The target here is a putative transcriptional regulatory protein from Actinomycetes, and the chain shown may be just one domain of it. The binder is a nanobody, and both chains are numbered straight along the sequence, not by an antibody scheme.

Target sequence: MATQIAKALLDAPDFIRLGLMLALERRPTEPRARTMFLQVRAQAFGQLVENFREFTPGLTDAHAHQVATYAMAGADGLFIAKEVGGDAVDLVALFELHARAIYDMARRFVEERKKR

Starting nanobody: QVQLQESGGGLVQAGGSLRLSCAVSGSTIINLKMDWYRQAPGKQRELVASLTGNGVTNYADSVKGRFTITRDNAKNTVYLQMNSLKPEDTAVYYCHAKEFGLIFNYRVSHYWGQGTQVTVSS

Predicted complex (target, then binder):
């Protein structure tokens, strides 16, 4: 899973690069492409929240939102790290680590609630 | 790619017990939602039991109290312990896994085993 995701990012860097640039660099009149990118991200975010609820029952709405936010933010950050660091960055290995960290965080949220 | 290999099916007398195994390769089971399904002749495939990565289980009403889904993380294997078996439990049992991506479209992927026959005689 993580390897296929890293490969997809390496195969489509212009799409991700453009979308992140449009999201971050605000303009007096925003291009339609920015709105489309944000809509795609919002739908993906909603799906990711639902996935975490299904795969890690017991998450509160707030925790599911936080885990999904960190998952998307981490993926974006790894893309940026690869762009900045080039060959020094092993994107496949880092996405594998990212996946483990995110699933561990979700499980910990549920476990911490059980101790209360 | 995630691959699933079931084993442990067979013929058993009513009231008996059987344990199915599902060996998983290509991903760790703690990141998967693992399910057991069954399909009896002439019927639709139905969910029997599920186990999430954080250990939450769910069972079909028809098997509650008789079937137990468990896992061994070190062996990356999921089990279905089936007790007090009835002729109605006769079916092909399938291991199923769900996995979702953490980037891009967050699509859920589905993986199926080949199935193992369980036959409960009167």

The site is mostly helical. Its greasy surface includes the target's L48, F52, F55, A75, F79, A99, I102 and Y103, with charged residues such as E54, D11 and R107 around it and a short loop at T56 and P57. In the starting model, binder K33 (CDR1) and K98 (CDR3) both form salt bridges with target E54. CDR2 sits over the T56/P57 loop, and CDR3 supplies most of the greasy contact through F100, L102, I103, F104 and Y106.

Everything below is computed, structures and outcomes alike: "better" or "worse" means a structure prediction model rates the interface higher or lower, and nothing has been measured at the bench.

The first variant combines T52A and V56G in CDR2 with F100Y in CDR3. The binder bearing T52A, V56G and F100Y is predicted to underperform the running best, which stays as it was. T52 and V56 both rest on target P57, while F100 sits among L48, N51, F52, F55 and Y103. The model can't place the new side chains reliably, so the contacts don't say why. One inference is that tyrosine's hydroxyl is unwelcome in a greasy pocket, but the three swaps aren't separated.

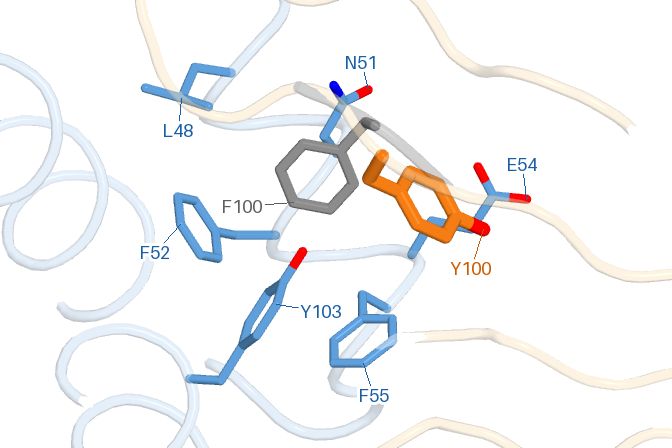
F100Y in close-up, with the old side chain in gray, the new one in orange and target residues including L48, F52, F55 and Y103 in blue. The close-ups each come from a single predicted structure, whose polar contacts are dashed; the discussion ignores those that don't recur across predictions.

Next is I103G, in the middle of CDR3. Per the run, I103G appears to boost binding, so it is carried forward. I103 touches target I5, L9, A75 and F95; G103 keeps only faint contact with L48, M72 and A75. Elsewhere, the side chain of binder E99 gains a hydrogen bond to the backbone of M1. Those contacts don't really explain a gain, though the smaller residue may relieve crowding.

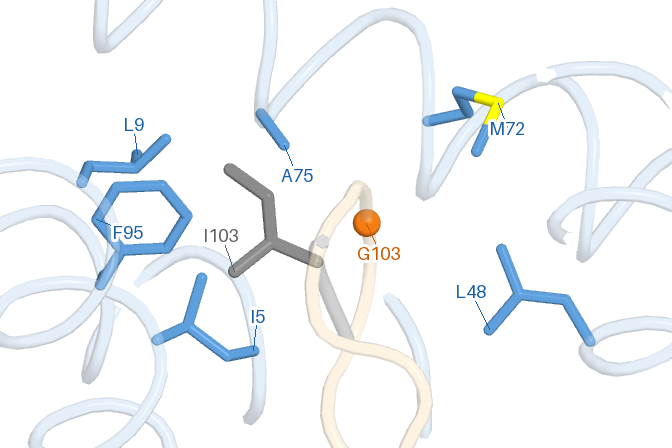
I103G in close-up, with target residues including I5, L9, A75 and F95.

The next variant carries G26A and K33R in CDR1 plus N54T in CDR2. With G26A, K33R and N54T, the binder likely ranks below the running best, so none of them is kept. Position 26 has no steady target contact before or after, and R33 keeps the salt bridge with E54 and the contact with F55. T54 still touches T56 and R107 but loses the side chain's hydrogen bond to the backbone of P57. That loss may contribute, since threonine lacks asparagine's amide, but the trial can't isolate it.

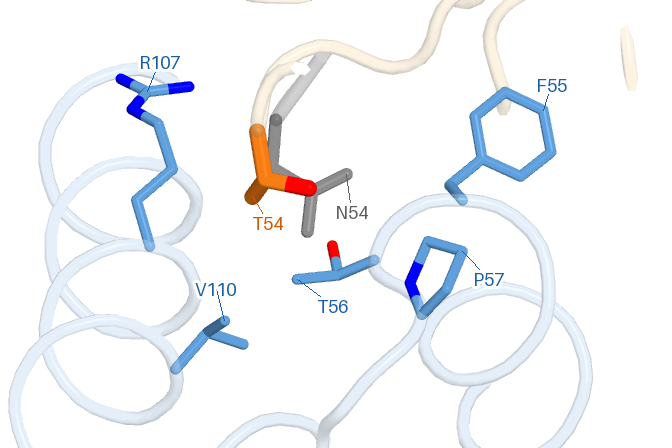
N54T in close-up, with target residues T56, P57 and R107 among those drawn.

Now G26A in CDR1, T52I in CDR2 and G103D in CDR3. The predicted binding outcome for G26A, T52I and G103D, with the running best as the point of comparison, is a large loss, and all three are dropped. T52 starts out against P57, and G103 lies lightly near L48, M72 and A75. The variant's pose is too uncertain to read new contacts from. A charged aspartate near that greasy patch is a plausible problem, though the swaps come as a set.

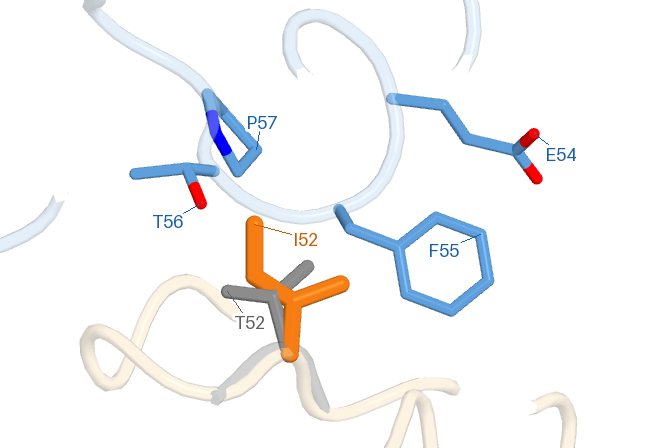
T52I laid onto the earlier design's pose, with target residues E54, F55, T56 and P57.

Y106K changes a single CDR3 residue. The binder bearing Y106K is predicted to underperform the running best by a wide margin, and Y106 stays. Y106 lies against target A44, Q47 and L48, and its backbone hydrogen-bonds to N51. K106 has no reliable placement. Lysine gives up the aromatic ring and brings a charge, which probably suits the greasy part of this surface poorly.

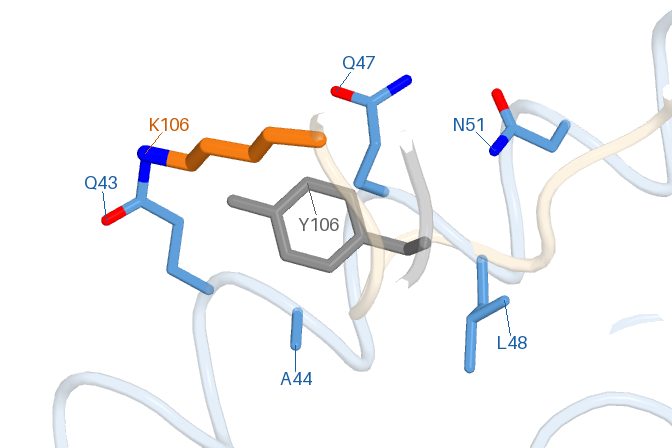
Y106K laid onto the earlier design's pose, with target residues including A44, Q47, L48 and N51.

S109Q sits near the end of CDR3. Per the run, S109Q appears to be neutral for predicted binding, and it isn't carried forward. S109 only grazes target Q4, and Q109 makes no steady contact at all. With so little interaction there to begin with, a flat result is unsurprising.

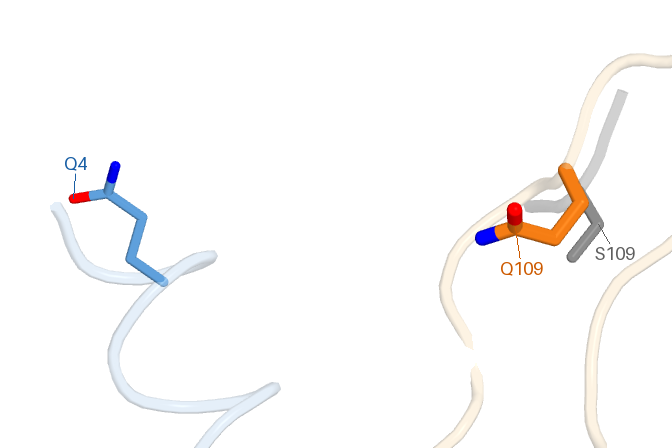
S109Q in close-up, beside target residue Q4.

G53N is in CDR2. With G53N, the binder likely ranks above the running best, and N53 is carried forward. G53 makes only light contact with F55 and R107. N53 lies against F55 and Y103, its side chain hydrogen-bonds to T56, and its backbone pairs with that of F55. The backbone of L102 also gains a hydrogen bond to H98, while K33 loses its salt bridge with E54. The polar amide plausibly more than makes up for that loss.

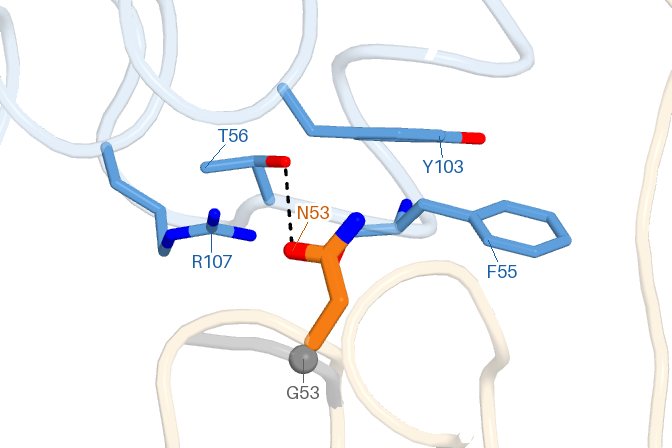
G53N in close-up, with target residues F55, T56, Y103 and R107.

F104L trims an aromatic in CDR3. The predicted binding outcome for F104L, with the running best as the point of comparison, is a large loss, so F104 stays for now. F104 reaches F15, I16, V40 and R41, whereas L104 can't be placed with confidence. Leucine is still greasy but smaller and not aromatic, so it may fill this spot less well in this version of the loop.

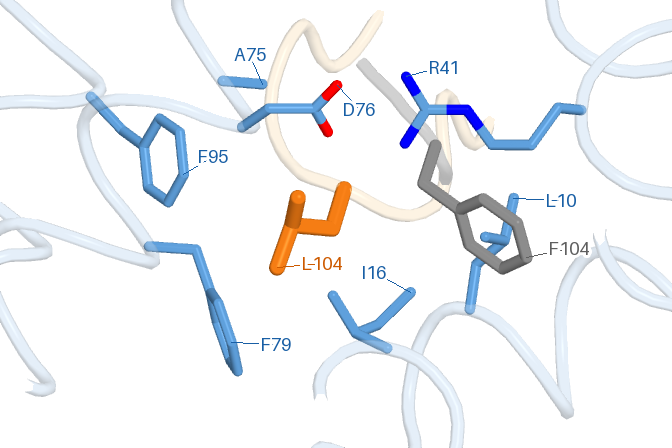
F104L in close-up, with target residues including I16, R41, A75 and F79.

Next come N53L in CDR2 with K98I and N105S in CDR3. The binder bearing N53L, K98I and N105S is predicted to fall far short of the running best, and all three are dropped. N53 brings its hydrogen bonds to F55 and T56, K98 its salt bridge with E54, and N105 light contact with Q4, I5 and A8. None of the replacements is placed reliably. Leucine and isoleucine can't replace the polar side-chain interactions, a likely but unseparated part of the loss.

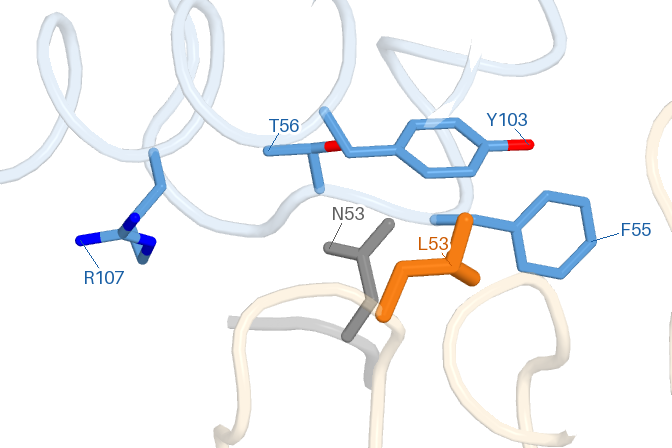
N53L in close-up, with target residues F55, T56, Y103 and R107.

This variant carries L32S in CDR1 with F100L and F104L in CDR3. Per the run, L32S, F100L and F104L together appear to boost binding, and all three are carried forward. Position 32 only grazes F55 either way. L100 keeps L48, N51, F52 and F55, and its backbone now bonds to Y103; L104 shifts to I16, A75 and F79. K33 regains its salt bridge with E54, and N31 gains a hydrogen bond to R107, though the backbone bonds from I30 to R107 and from L102 to H98 are lost. F104L fails alone on an earlier background, so its effect seems to depend on its companions, perhaps because two smaller side chains settle together.

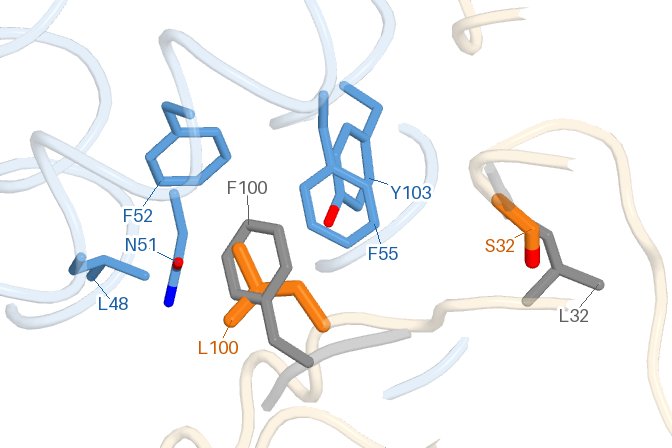
F100L and L32S in close-up, with target residues L48, N51, F52, F55 and Y103.

N54S is a one-residue change in CDR2. With N54S, the binder likely ranks far below the running best, and N54 stays. N54 touches T56 and R107, and its side chain hydrogen-bonds to the backbone of P57. S54 keeps only T56. Serine is shorter and has no amide, which probably explains the lost reach.

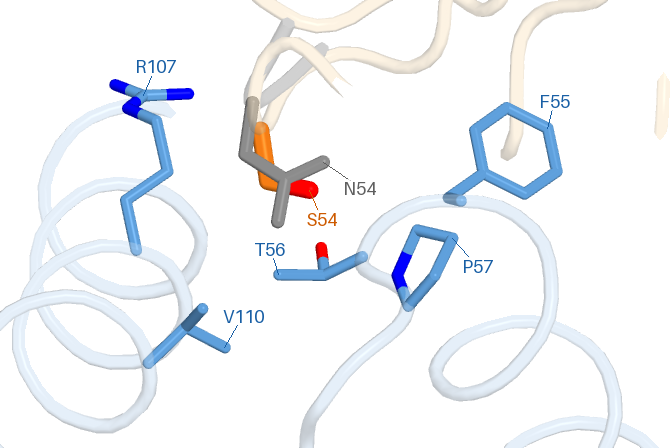
N54S in close-up, with target residues T56, P57 and R107 among those drawn.

K98W swaps a CDR3 lysine for a large aromatic. The predicted binding outcome for K98W, with the running best as the point of comparison, is a large loss, so K98 stays. W98 still lies against E54 and F55, and I30 regains its backbone hydrogen bond to R107, but the salt bridge with E54 is gone. Tryptophan has no positive charge to offer that glutamate, the likeliest reason.

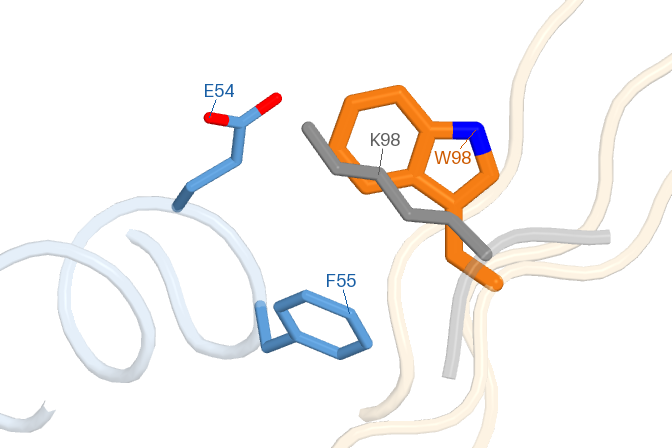
K98W in close-up, with target residues E54 and F55.

N53D revisits CDR2. The binder bearing N53D is predicted to perform like the running best, and N53 is retained. D53 keeps the backbone pairing with F55 and the side-chain hydrogen bond to T56, then adds contact with T56 and Y103 and a salt bridge with R107. On paper that looks like a gain, and the contacts don't explain why it isn't one.

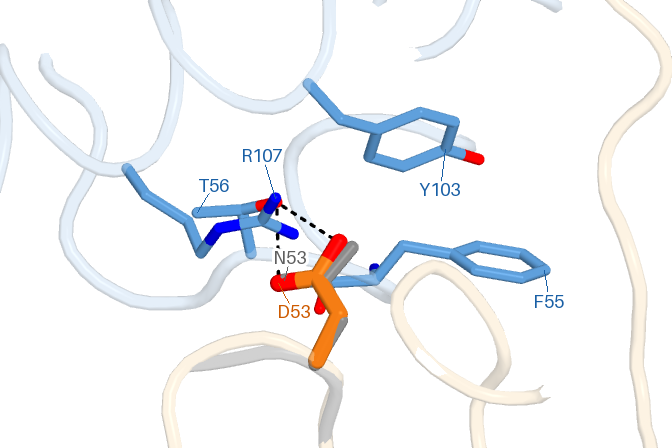
N53D in close-up, with target residues F55, T56, Y103 and R107.

Here S27A and K33N in CDR1 join L102F in CDR3. Per the run, S27A, K33N and L102F together appear to compromise binding badly, and none is kept. Position 27 has no steady contact before or after. N33 gives up the salt bridge with E54 for a side-chain hydrogen bond to the backbone of F55. F102 keeps F52, A99 and Y103, loses I102, and reaches L48, A71 and H98. Meanwhile, N53 loses its backbone pairing with F55, and L104 loses A75 and F79. The bulkier phenylalanine may disturb its neighbors, but the trial can't assign the blame.

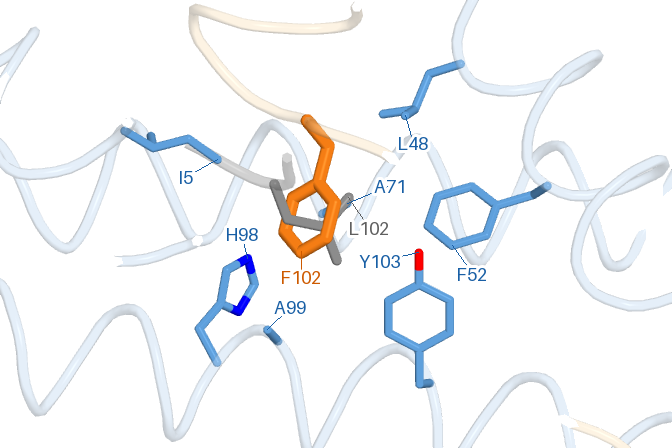
L102F in close-up, with target residues including F52, A71, H98, A99 and Y103.

L100R tests CDR3 on its own. With L100R, the binder likely ranks far below the running best, and L100 stays. L100 sits among L48, N51, F52 and F55, with its backbone bonded to Y103. R100 has no dependable pose. Putting a positive charge into a largely greasy pocket is probably costly.

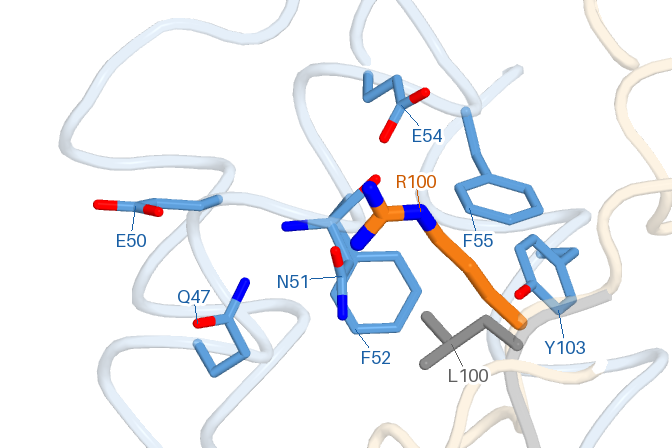
L100R laid onto the earlier design's pose, with target residues including L48, F52, F55 and Y103.

Now G26P in CDR1 with L100F and G103L in CDR3. The predicted binding outcome for G26P, L100F and G103L, with the running best as the point of comparison, is a large loss, and all three are dropped. G26 has no steady contact, L100 holds its usual pocket, and G103 grazes A75 and F95. None of the new residues is placed reliably. Added bulk in CDR3 is one possible cause, but the rigid proline is another.

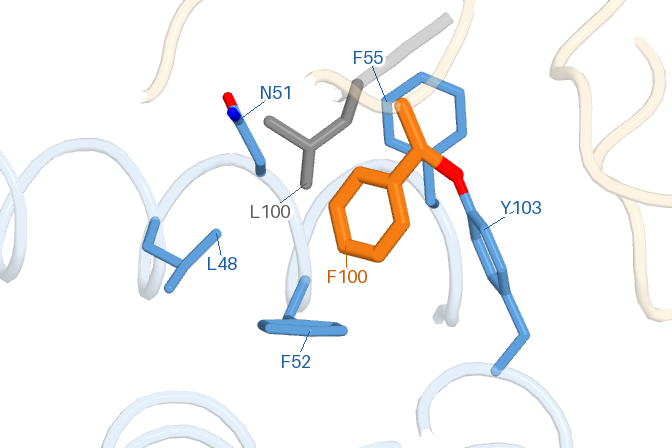
L100F in close-up, with target residues L48, N51, F52, F55 and Y103.

T52A returns, this time alone. The binder bearing T52A is predicted to outperform the running best, and A52 is carried forward. Both T52 and A52 rest on P57, so the listed contacts don't account for the gain. Losing a hydroxyl beside a greasy proline may help a little. The same swap sits in a losing set earlier, but with different companions and on a different background.

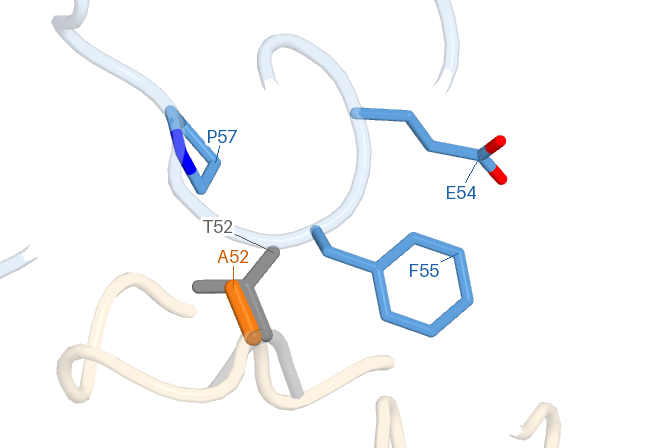
T52A in close-up, with target residues E54, F55 and P57.

N54D is another single swap in CDR2. Per the run, N54D appears to compromise binding, so N54 stays. D54 touches T56, P57 and V110, and its side chain hydrogen-bonds to the backbone of G58 instead of P57. Contact with R107 disappears, as do K98's packing against E54 and the backbone bond from L100 to Y103. Aspartate is close to asparagine in size but lacks the amide, which seems to matter here.

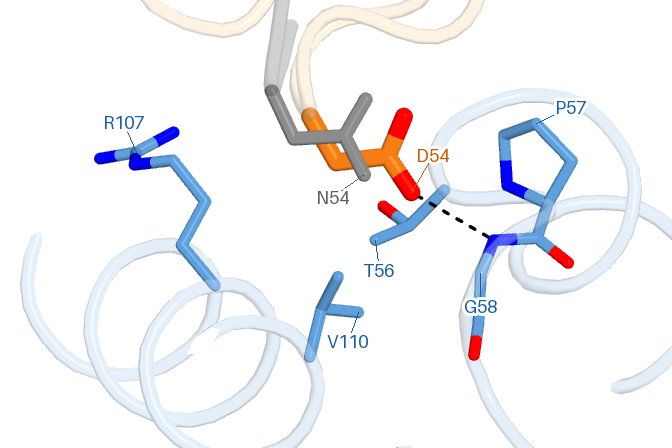
N54D in close-up, with target residues T56, P57, G58, R107 and V110.

This variant pairs K33L in CDR1 with E99M and V108L in CDR3. With K33L, E99M and V108L, the binder likely ranks above the running best, and all three are carried forward. L33 keeps contact with E54 and F55 but gives up the salt bridge. M99 only grazes F55, as E99 does, while L108 now rests firmly on F55. L100 loses F52. More greasy surface around F55 plausibly outweighs one lost salt bridge, though no single swap can claim the credit.

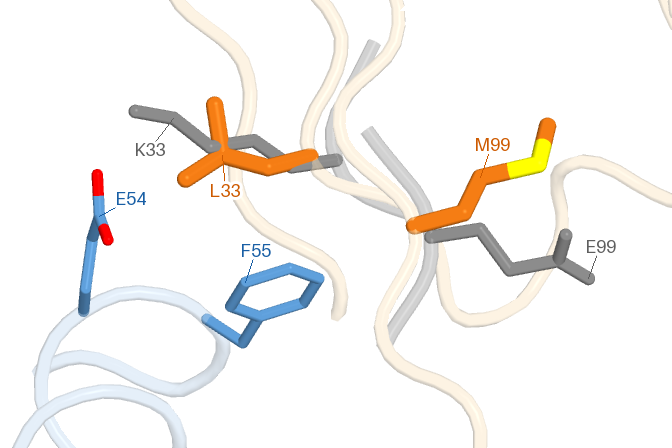
K33L and E99M in close-up, with target residues E54 and F55.

That last variant is the overall best, and it is predicted to rank far above the starting nanobody. It carries L32S, K33L, T52A, G53N, E99M, F100L, I103G, F104L and V108L.

Final nanobody: QVQLQESGGGLVQAGGSLRLSCAVSGSTIINSLMDWYRQAPGKQRELVASLANNGVTNYADSVKGRFTITRDNAKNTVYLQMNSLKPEDTAVYYCHAKMLGLGLNYRLSHYWGQGTQVTVSS

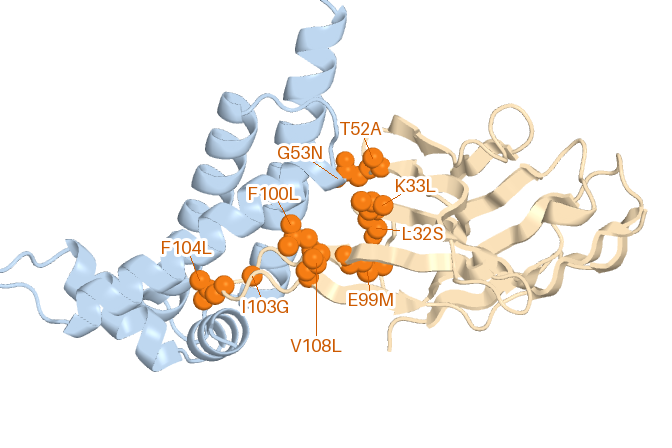
The whole final complex, with the target in pale blue, the binder in pale orange and the side chains that differ from the start as orange spheres.

So what do the predictions favor against this target? In CDR2, keep asparagine at 54: serine and aspartate each lose when tried alone, and threonine loses as part of a set. Asparagine at 53 beats glycine, aspartate merely matches it, and leucine appears only in a losing set. A small alanine at 52 suits P57.

In CDR3, keep lysine at 98 to pair with E54; tryptophan loses badly alone, and isoleucine loses in a set. Position 33 is more forgiving about charge, since leucine wins there, though only alongside other swaps. Position 100 wants a greasy side chain, and leucine looks best in the later background, while arginine is clearly disfavored. Keep tyrosine at 106 over lysine, and glycine at 103 over isoleucine; aspartate and leucine at 103 appear only in losing sets.

Leucine at 104 works only with its companions here, so test it in context. Leucine at 102 sits well against F52, A99, I102 and Y103, but the case against phenylalanine there is confounded. Position 109 matters little. Above all, avoid putting charge into the greasy pocket or trading away the N54 amide, and treat all of this as modelled preference until someone measures binding.